Side-chain changes in a minibinder against a YhcG N-terminal domain-containing protein

The target is a YhcG N-terminal domain-containing protein from unclassified Deltaproteobacteria.

Target sequence: MSDLATSPDYRAFLAELKARVRHAQLRAALSVNQEMILLYWSIGQDIRAQQAALGWGSKVIPLLAQYLRVAFPDMRGFSERNLRFMRQFAEVWPDPAIVKQLVSQLRLWG

Starting binder sequence: MTKEELEKQLEKMLKIVKKKLGLSEDVYEILKNMAYAIAEAYDKGYIPEEKIPYAIMGLLILAKILQ

The two are predicted to dock like this:
Amino acid sequence: MSDLATSPDYRAFLAELKARVRHAQLRAALSVNQEMILLYWSIGQDIRAQQAALGWGSKVIPLLAQYLRVAFPDMRGFSERNLRFMRQFAEVWPDPAIVKQLVSQLRLWG
Amino acid sequence: MTKEELEKQLEKMLKIVKKKLGLSEDVYEILKNMAYAIAEAYDKGYIPEEKIPYAIMGLLILAKILQ
Repeated sequence: MSDLATSPDYRAFLAELKARVRHAQLRAALSVNQEMILLYWSIGQDIRAQQAALGWGSKVIPLLAQYLRVAFPDMRGFSERNLRFMRQFAEVWPDPAIVKQLVSQLRLWG
Repeated sequence: MTKEELEKQLEKMLKIVKKKLGLSEDVYEILKNMAYAIAEAYDKGYIPEEKIPYAIMGLLILAKILQ
């Protein structure tokens, strides 16, 4: 019997399976990034709304960073710096329909 | 400005940003795909020309968040 590992048919099968696995990995990574981008934008919008509606001063972002790091210690991205950027992100992209449309288009190119 | 001109401008900017911020290839690819989405939305009339600077600012802010 010929060695299976050297069979042209087996090598073709393995190559196609590897390609399928790589494509699935890419699609999964894109989906996670879409959800994280939408989350960051929504946090920014909430910070904007609470600061505008309730007159919360400069302390809201430092306190929120502190509480989020305690609640989600394994997550990166909840630094005071990043929360300020998330607010800025929502300020420059204020329309949720446009944000959702742009983020959904990431799947078309992935 | 055409869709293709905007795409080239954004890609050139993102190469500079990648180097300056030390972005990984994965993050750079996300931003590049977002830039293509911006150019497509502009071409289809969803983003008027006067809003393109805001779209660019949003892309740069996203780069800093993902850094």

All structures and binding outcomes described here come from a model, and none has been measured.

Step 1, Met34Leu/Ala37Leu, is predicted to weaken binding relative to the baseline, the best design so far and at this point the starting sequence. Both positions lie on the binder's second helix. Met34 rests against the target's Trp93, Leu102, Val103 and Leu106, and Ala37 against its Leu102, Gln105 and Trp109. The model cannot place the variant reliably. Leucine keeps both sites hydrophobic, so shape may be the trouble: it is branched where methionine is flexible, and much larger than alanine.

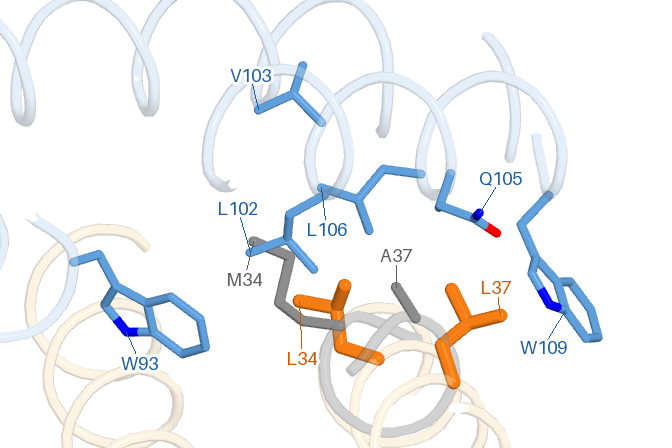
Met34Leu/Ala37Leu near the target's Trp93, Leu102, Leu106 and Trp109, with old side chains gray, new ones orange and target residues blue. Here and below, any dashes link polar atoms that lie close in one sampled model; the discussion ignores those that don't recur across predictions.

Step 2 makes Ala41Glu/Ile61Phe, and the variant scores below the baseline. Ala41 only grazes the target's Leu102, while Ile61, on the binder's third helix, nestles among the target's Phe85, Gln88, Phe89 and Val92. No dependable complex emerges. A charge beside a leucine or a bulky ring in an occupied space could each be responsible.

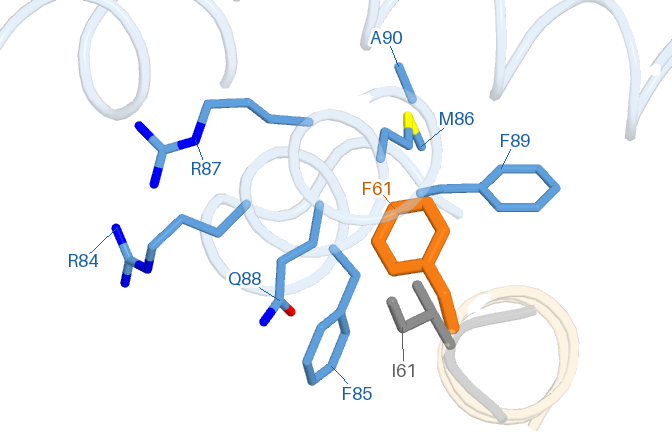
Ile61Phe, laid onto the earlier design's pose, with the target's Phe85, Gln88 and Phe89.

With Tyr36Leu/Ala37Ser in step 3, the binder is less likely to bind, by the model. Both original residues lean on the target's Trp109, and the variant's position on the target is uncertain. The pair removes an aromatic partner for that tryptophan and puts a hydroxyl near the target's nonpolar Leu102, effects that cannot be separated here.

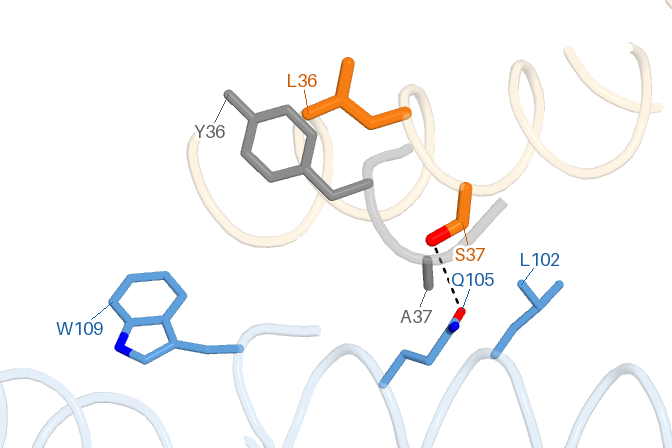
Tyr36Leu/Ala37Ser beside the target's Leu102, Gln105 and Trp109.

In step 4, Ile38Ala/Ala41Val is computed to be unfavorable. The binder's Ile38 covers the target's Trp93 and Leu102, and alanine would leave much of that surface bare. Valine adds carbon one helical turn away, but perhaps not where it could compensate. This remains an inference, since the model settles on no clear arrangement.

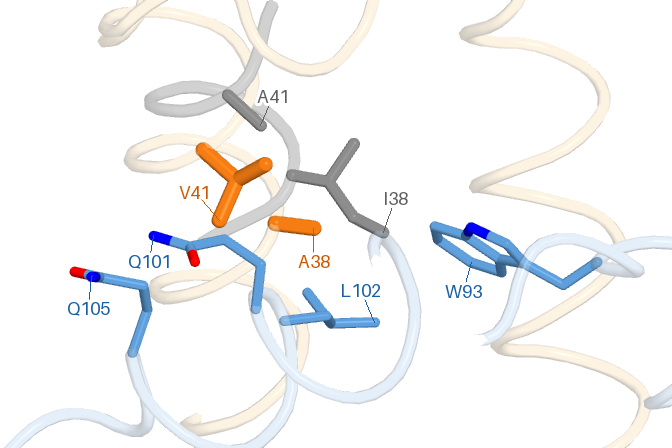
Ile38Ala/Ala41Val with the target's Trp93, Gln101, Leu102 and Gln105.

Step 5 introduces Ala55Gly/Gly58Pro, and this design is predicted to bind more weakly. In the baseline, the backbone of Ala55 hydrogen bonds to the target's Trp93, and Gly58 lightly brushes its Phe89, Val92 and Trp93. The variant has no trustworthy placement. Glycine loosens a helix and proline interrupts its hydrogen bonding, so either may distort the binder's third helix.

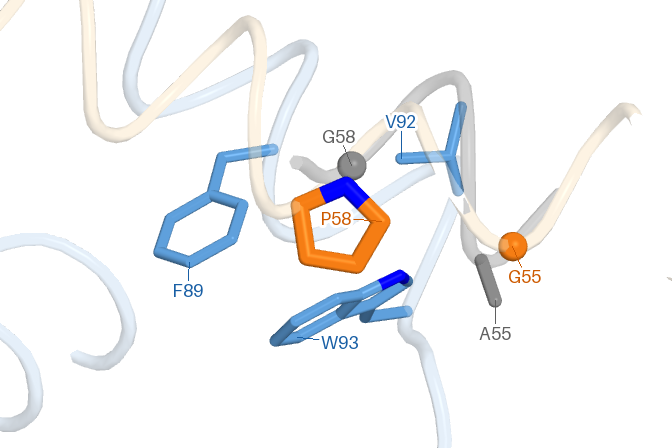
Ala55Gly/Gly58Pro, laid onto the earlier design's pose, by the target's Phe89, Val92 and Trp93.

Met34Ile/Ile65Val, step 6, scores below the baseline. The binder's Ile65 fits among the target's Tyr40, Phe85, Met86 and Phe89, and valine would fill less of this largely aromatic site. Isoleucine at 34 is shorter and stiffer than methionine. Either could spoil the fit, though the modelled complex is too uncertain to show how.

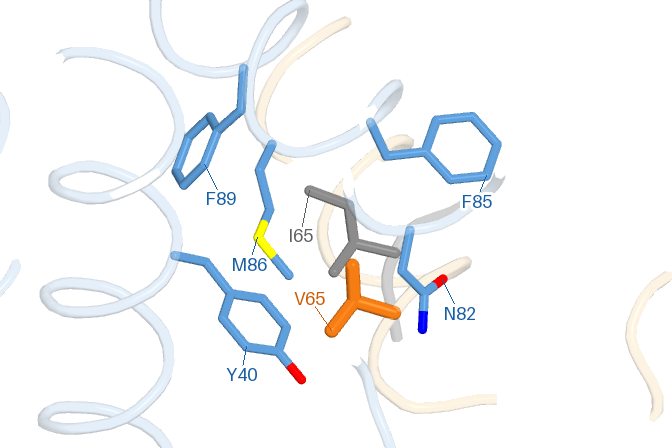
Ile65Val among the target's Tyr40, Phe85, Met86 and Phe89.

For step 7 the changes are Ile61Met/Lys64Arg, and they are predicted to weaken binding. Both original residues touch the target's Phe85, and the new ones cannot be located with confidence. The substitutions preserve hydrophobicity and charge respectively, a reminder that similar chemistry does not guarantee a similar fit.

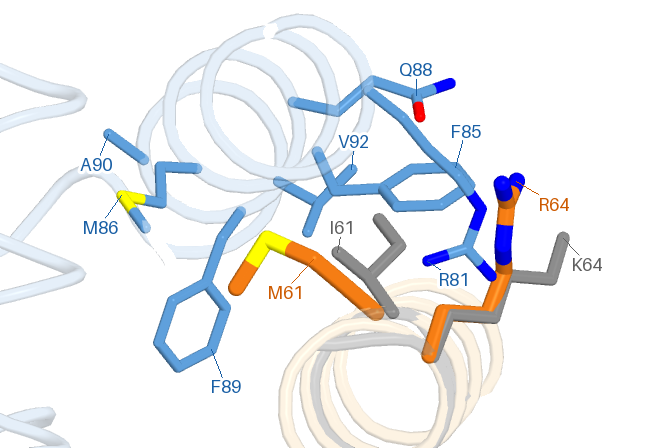
Ile61Met/Lys64Arg, laid onto the earlier design's pose, with the target's Arg81, Phe85, Phe89 and Val92.

Step 8, Tyr46Ala/Lys64Ala, leaves predicted binding about the same. Tyr46, in a binder loop, lies against the target's Gln101, whereas alanine only skims Gln101 and Ile98. Ala64 still meets the target's Phe85, as the lysine does. Neither long side chain seems essential, but with no gain the starting design remains the baseline.

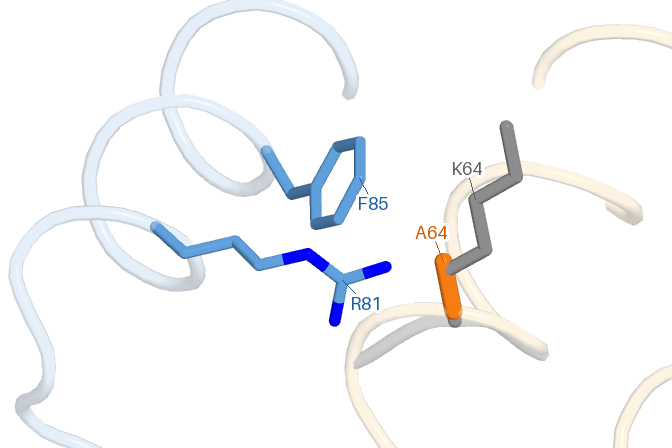
Lys64Ala next to the target's Arg81 and Phe85.

Step 9 tests Ile30Ala/Tyr36His, a pair computed to be unfavorable. In the baseline, the binder's Ile30 contacts the target's Asn33 and Tyr36 contacts its Trp109, but the variant yields no reliable complex. Both replacements offer less nonpolar surface, which may account for the loss.

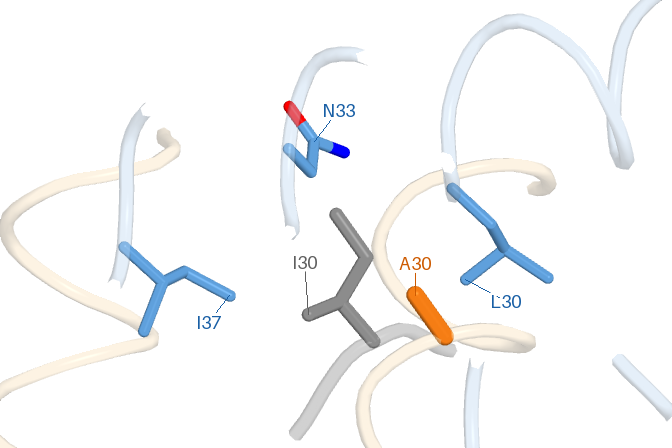
Ile30Ala with the target's Leu30, Asn33 and Ile37.

In step 10, Ile30Val/Met57Lys is predicted to bind more tightly, and it becomes the baseline. Val30 keeps the contact with the target's Asn33, and Lys57, on the third helix, keeps the one with its Val92. Lysine can lay its hydrocarbon stem against valine while its charge stays in water. Still, the partners are unchanged, so the contacts do not explain the gain or show which change provides it.

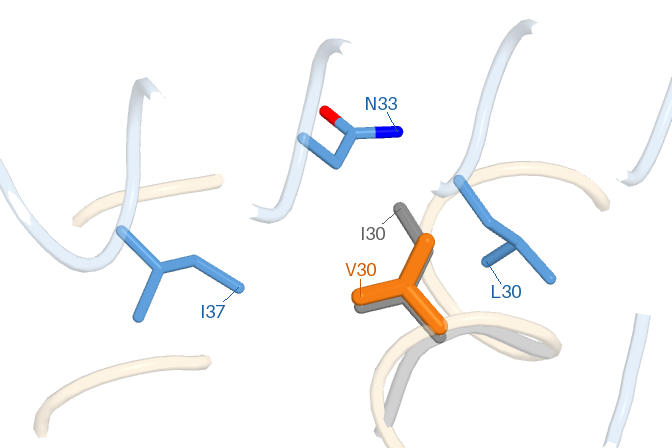
Ile30Val with the target's Leu30, Asn33 and Ile37.

Step 11 brings Ile47Val/Tyr54Phe, which scores below the new baseline. The binder's loop residue Ile47 reaches the target's Leu102, while the shorter valine holds no lasting contact. Phe54 retains the backbone hydrogen bond to the target's Trp93, which needs no side-chain hydroxyl. The lost reach at 47 is a plausible cause, although the missing hydroxyl could matter in other ways.

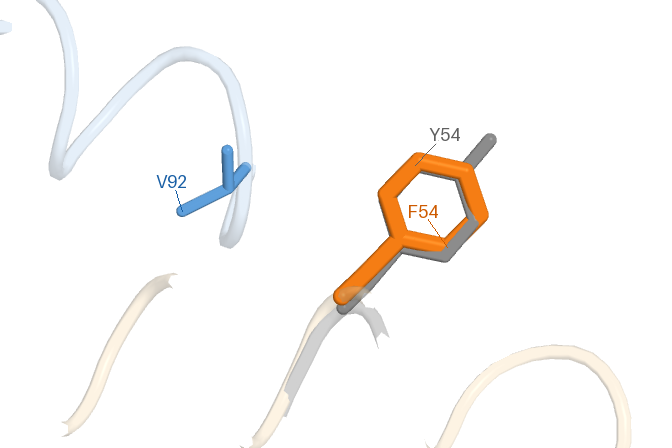
Tyr54Phe beside the target's Val92.

Ala37Leu, made alone in step 12, is predicted to weaken binding greatly. Ala37 sits against the target's Leu102 and Gln105, and with leucine there the model finds no convincing fit. The helix probably approaches too closely to leave room for a larger group. This change could also be enough to explain step 1, though that step uses an earlier baseline.

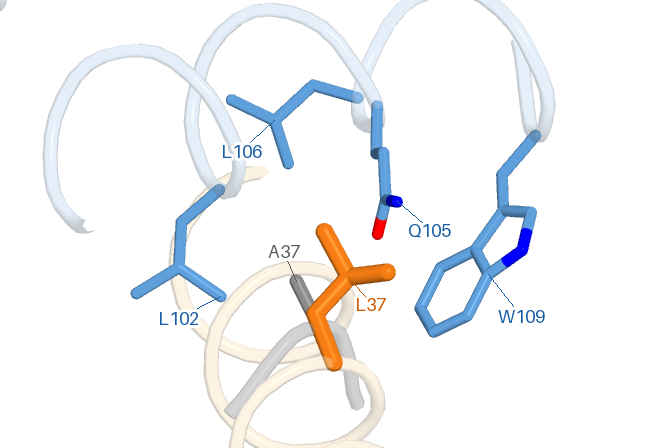
Ala37Leu with the target's Leu102, Gln105, Leu106 and Trp109.

Step 13 is Met34Phe, and the model makes this design less likely to bind. Phenylalanine touches the same target residues as methionine: Trp93, Leu102, Val103 and Leu106. Elsewhere, however, the binder's Ala37 loses Leu102 and its Ala55 loses the hydrogen bond to Trp93. The rigid ring may prop the surfaces apart. Together with steps 1 and 6, this suggests that the pocket suits a slender, flexible chain.

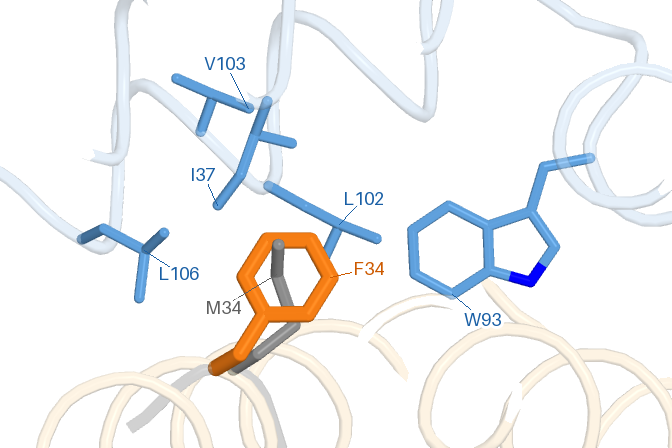
Met34Phe among the target's Trp93, Leu102, Val103 and Leu106.

In step 14, Glu40Gln/Ile47Glu is computed to be unfavorable. The binder's Glu40 has only a faint contact with the target's Gln105, and glutamine keeps none steadily. Glu47 gives up the target's Leu102 and just grazes Ile98, both poor partners for a carboxylate. A new contact between the binder's Asp26 and the target's Ala29 does not make up the difference. As in step 11, losing isoleucine at 47 may contribute.

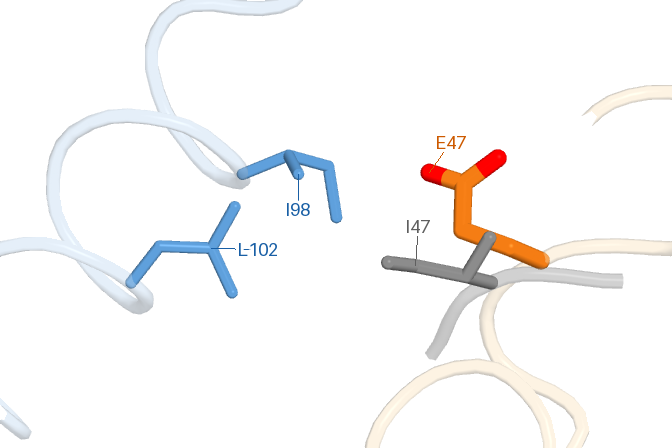
Ile47Glu near the target's Ile98 and Leu102.

Step 15 changes one residue, Asn33Arg, and is predicted to strengthen binding greatly, so it is carried forward. The binder's Asn33, on the second helix, touches the target's Trp109, whereas arginine lies along the target's Leu30 and Leu106. The backbone of the binder's Ile65 also gains a hydrogen bond to the target's Asn82. Arginine's long stem probably covers the leucines while its charged tip stays accessible, and the distant bond hints that the whole binder seats differently.

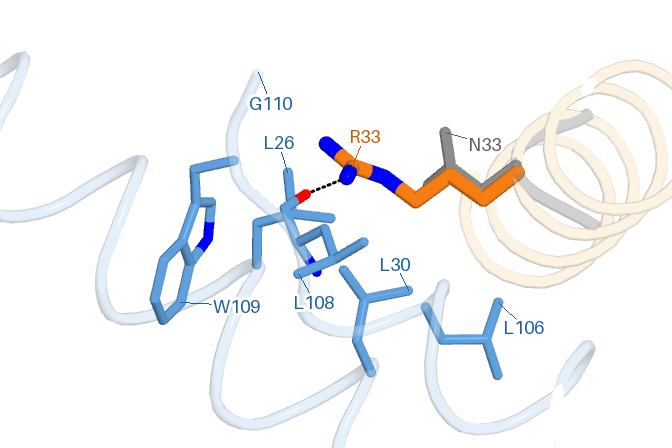
Asn33Arg with the target's Leu26, Leu30, Leu106 and Trp109.

With Ala37Arg/Ile47Val in step 16, the design is predicted to bind more weakly. Arg37 stays against the target's Leu102 and hydrogen bonds to its Gln105 and the backbone of its Gln101. The binder's Leu66 also picks up the target's Val32. But Val47 loses a slight touch on the target's Ile98, and the binder's Val30, Arg33 and Met34 part from the target's Asn33, Leu30 and Leu102 respectively. Bulk at 37 may displace the helix at a cost the new bonds cannot repay, though Ile47Val may share responsibility.

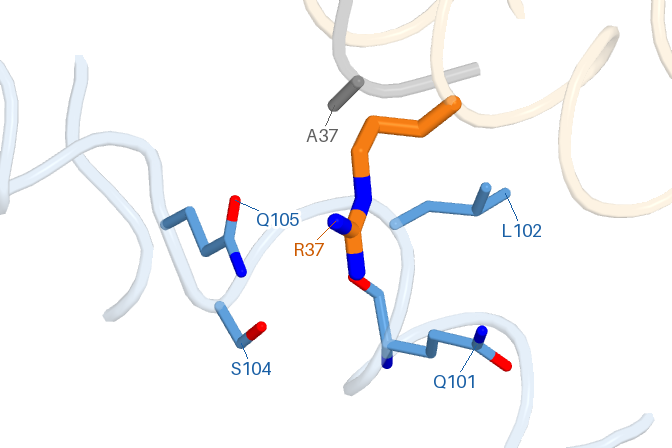
Ala37Arg with the target's Gln101, Leu102, Ser104 and Gln105.

Step 17, Arg33Val/Ala41Trp, scores far below the baseline. Val33 keeps the target's Leu30 and Leu106 and adds Trp109. Trp41 spreads over the target's Ile98, Gln101 and Leu102, and the binder's Asp26 meets the target's Ala29. Meanwhile the binder's Met34 loses the target's Leu102 and Val103, and Ala37 also loses Leu102. The tryptophan may wedge the helix away, or arginine's length and charge may be missed. Either way, contacts gained at the edges come with losses at the center.

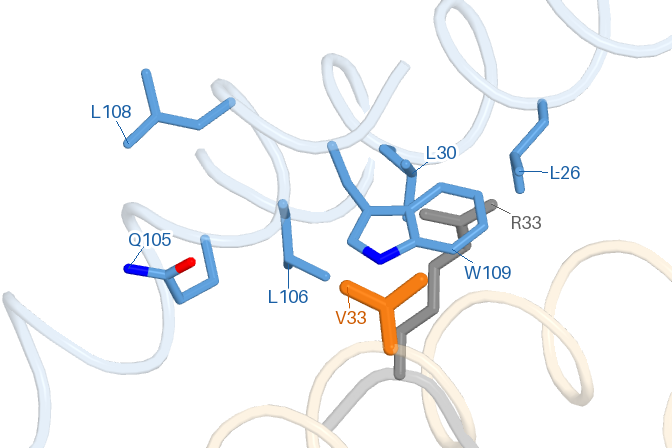
Arg33Val with the target's Leu30, Leu106 and Trp109.

In step 18, Leu66Tyr scores about level with the baseline and is not kept. Leu66, at the end of the third helix, rests on the target's Tyr40. Tyrosine instead meets the target's Ile37 and Asn33, hydrogen bonding to the latter. Hydrogen bonds also form from the binder's Arg33 to the backbone of the target's Leu106, and from the backbone of its Lys64 to the target's Arg81. The binder's Ile65, however, loses the target's Phe89, so the polar gains may be offset by poorer hydrophobic contact.

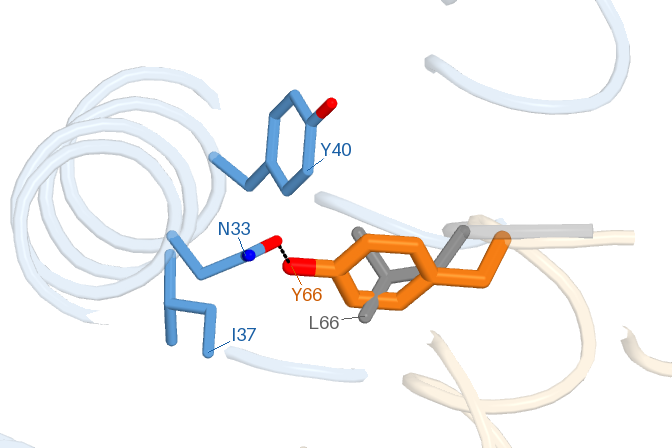
Leu66Tyr with the target's Asn33, Ile37 and Tyr40.

Step 19 makes Ala55Met/Leu66Met, which is computed to be favorable and becomes the baseline. Met55 preserves the backbone hydrogen bond to the target's Trp93 and adds side-chain contact with that residue, a good partner for methionine. Met66 trades the target's Tyr40 for Ile37, and the binder's Arg33 bonds to the backbone of the target's Leu106. That bond also appears in step 18 without a net gain, so the added nonpolar contact may matter more, though neither methionine is tested alone.

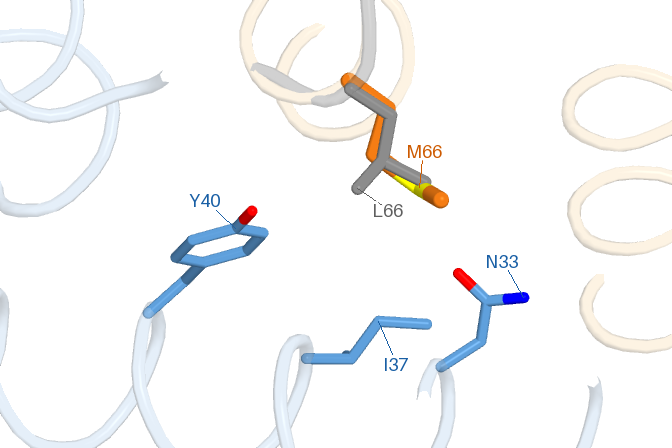
Leu66Met with the target's Asn33, Ile37 and Tyr40.

The best design overall carries Ile30Val/Asn33Arg/Ala55Met/Met57Lys/Leu66Met. It is predicted to bind far more tightly than the starting design, and the model is confident of its interface.

Final binder sequence: MTKEELEKQLEKMLKIVKKKLGLSEDVYEVLKRMAYAIAEAYDKGYIPEEKIPYMIKGLLILAKIMQ

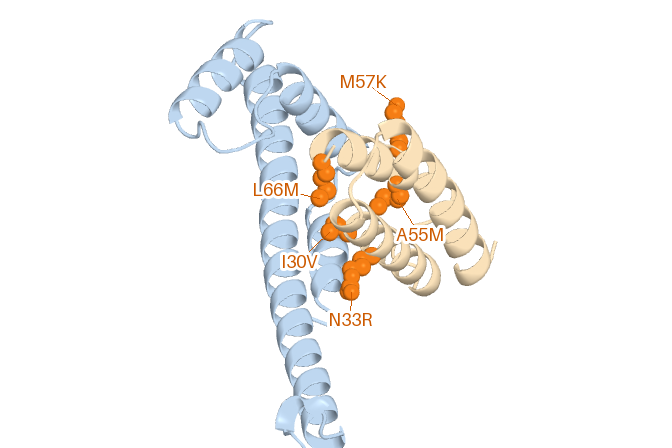
The whole final complex, with the target pale blue, the binder pale orange and side chains that differ from the start as orange spheres.

The predictions favor a binder that lays two helices closely against a mostly hydrophobic target surface. On the second helix, they favor flexible Met34 and aliphatic Ile38 against the target's patch around Trp93 and Leu102, and a small alanine at 37 facing Leu102 and Gln105. Arginine at 33, reaching the target's Leu30 and Leu106, gives the clearest predicted gain from a single change.

On the third helix, the favored design keeps Ile61, Leu62 and Ile65 against the target's surface around Phe85 and Phe89, along with backbone hydrogen bonds from positions 54 and 55 to its Trp93. Methionines at binder positions 55 and 66 are favored as a pair, as are Val30 and Lys57. Ile47 seems worth keeping, while the binder's Tyr46 and Lys64 appear replaceable.

The predictions argue against bulk at binder position 37 and a rigid ring at 34. Less certainly, because these changes come in pairs, they disfavor enlarging 41, shrinking 38 or 65, replacing Ile61, and putting glycine or proline into the third helix. Above all, they discourage adding hydrogen bonds or peripheral contacts at the expense of the close hydrophobic fit around the target's Leu102 and Phe89.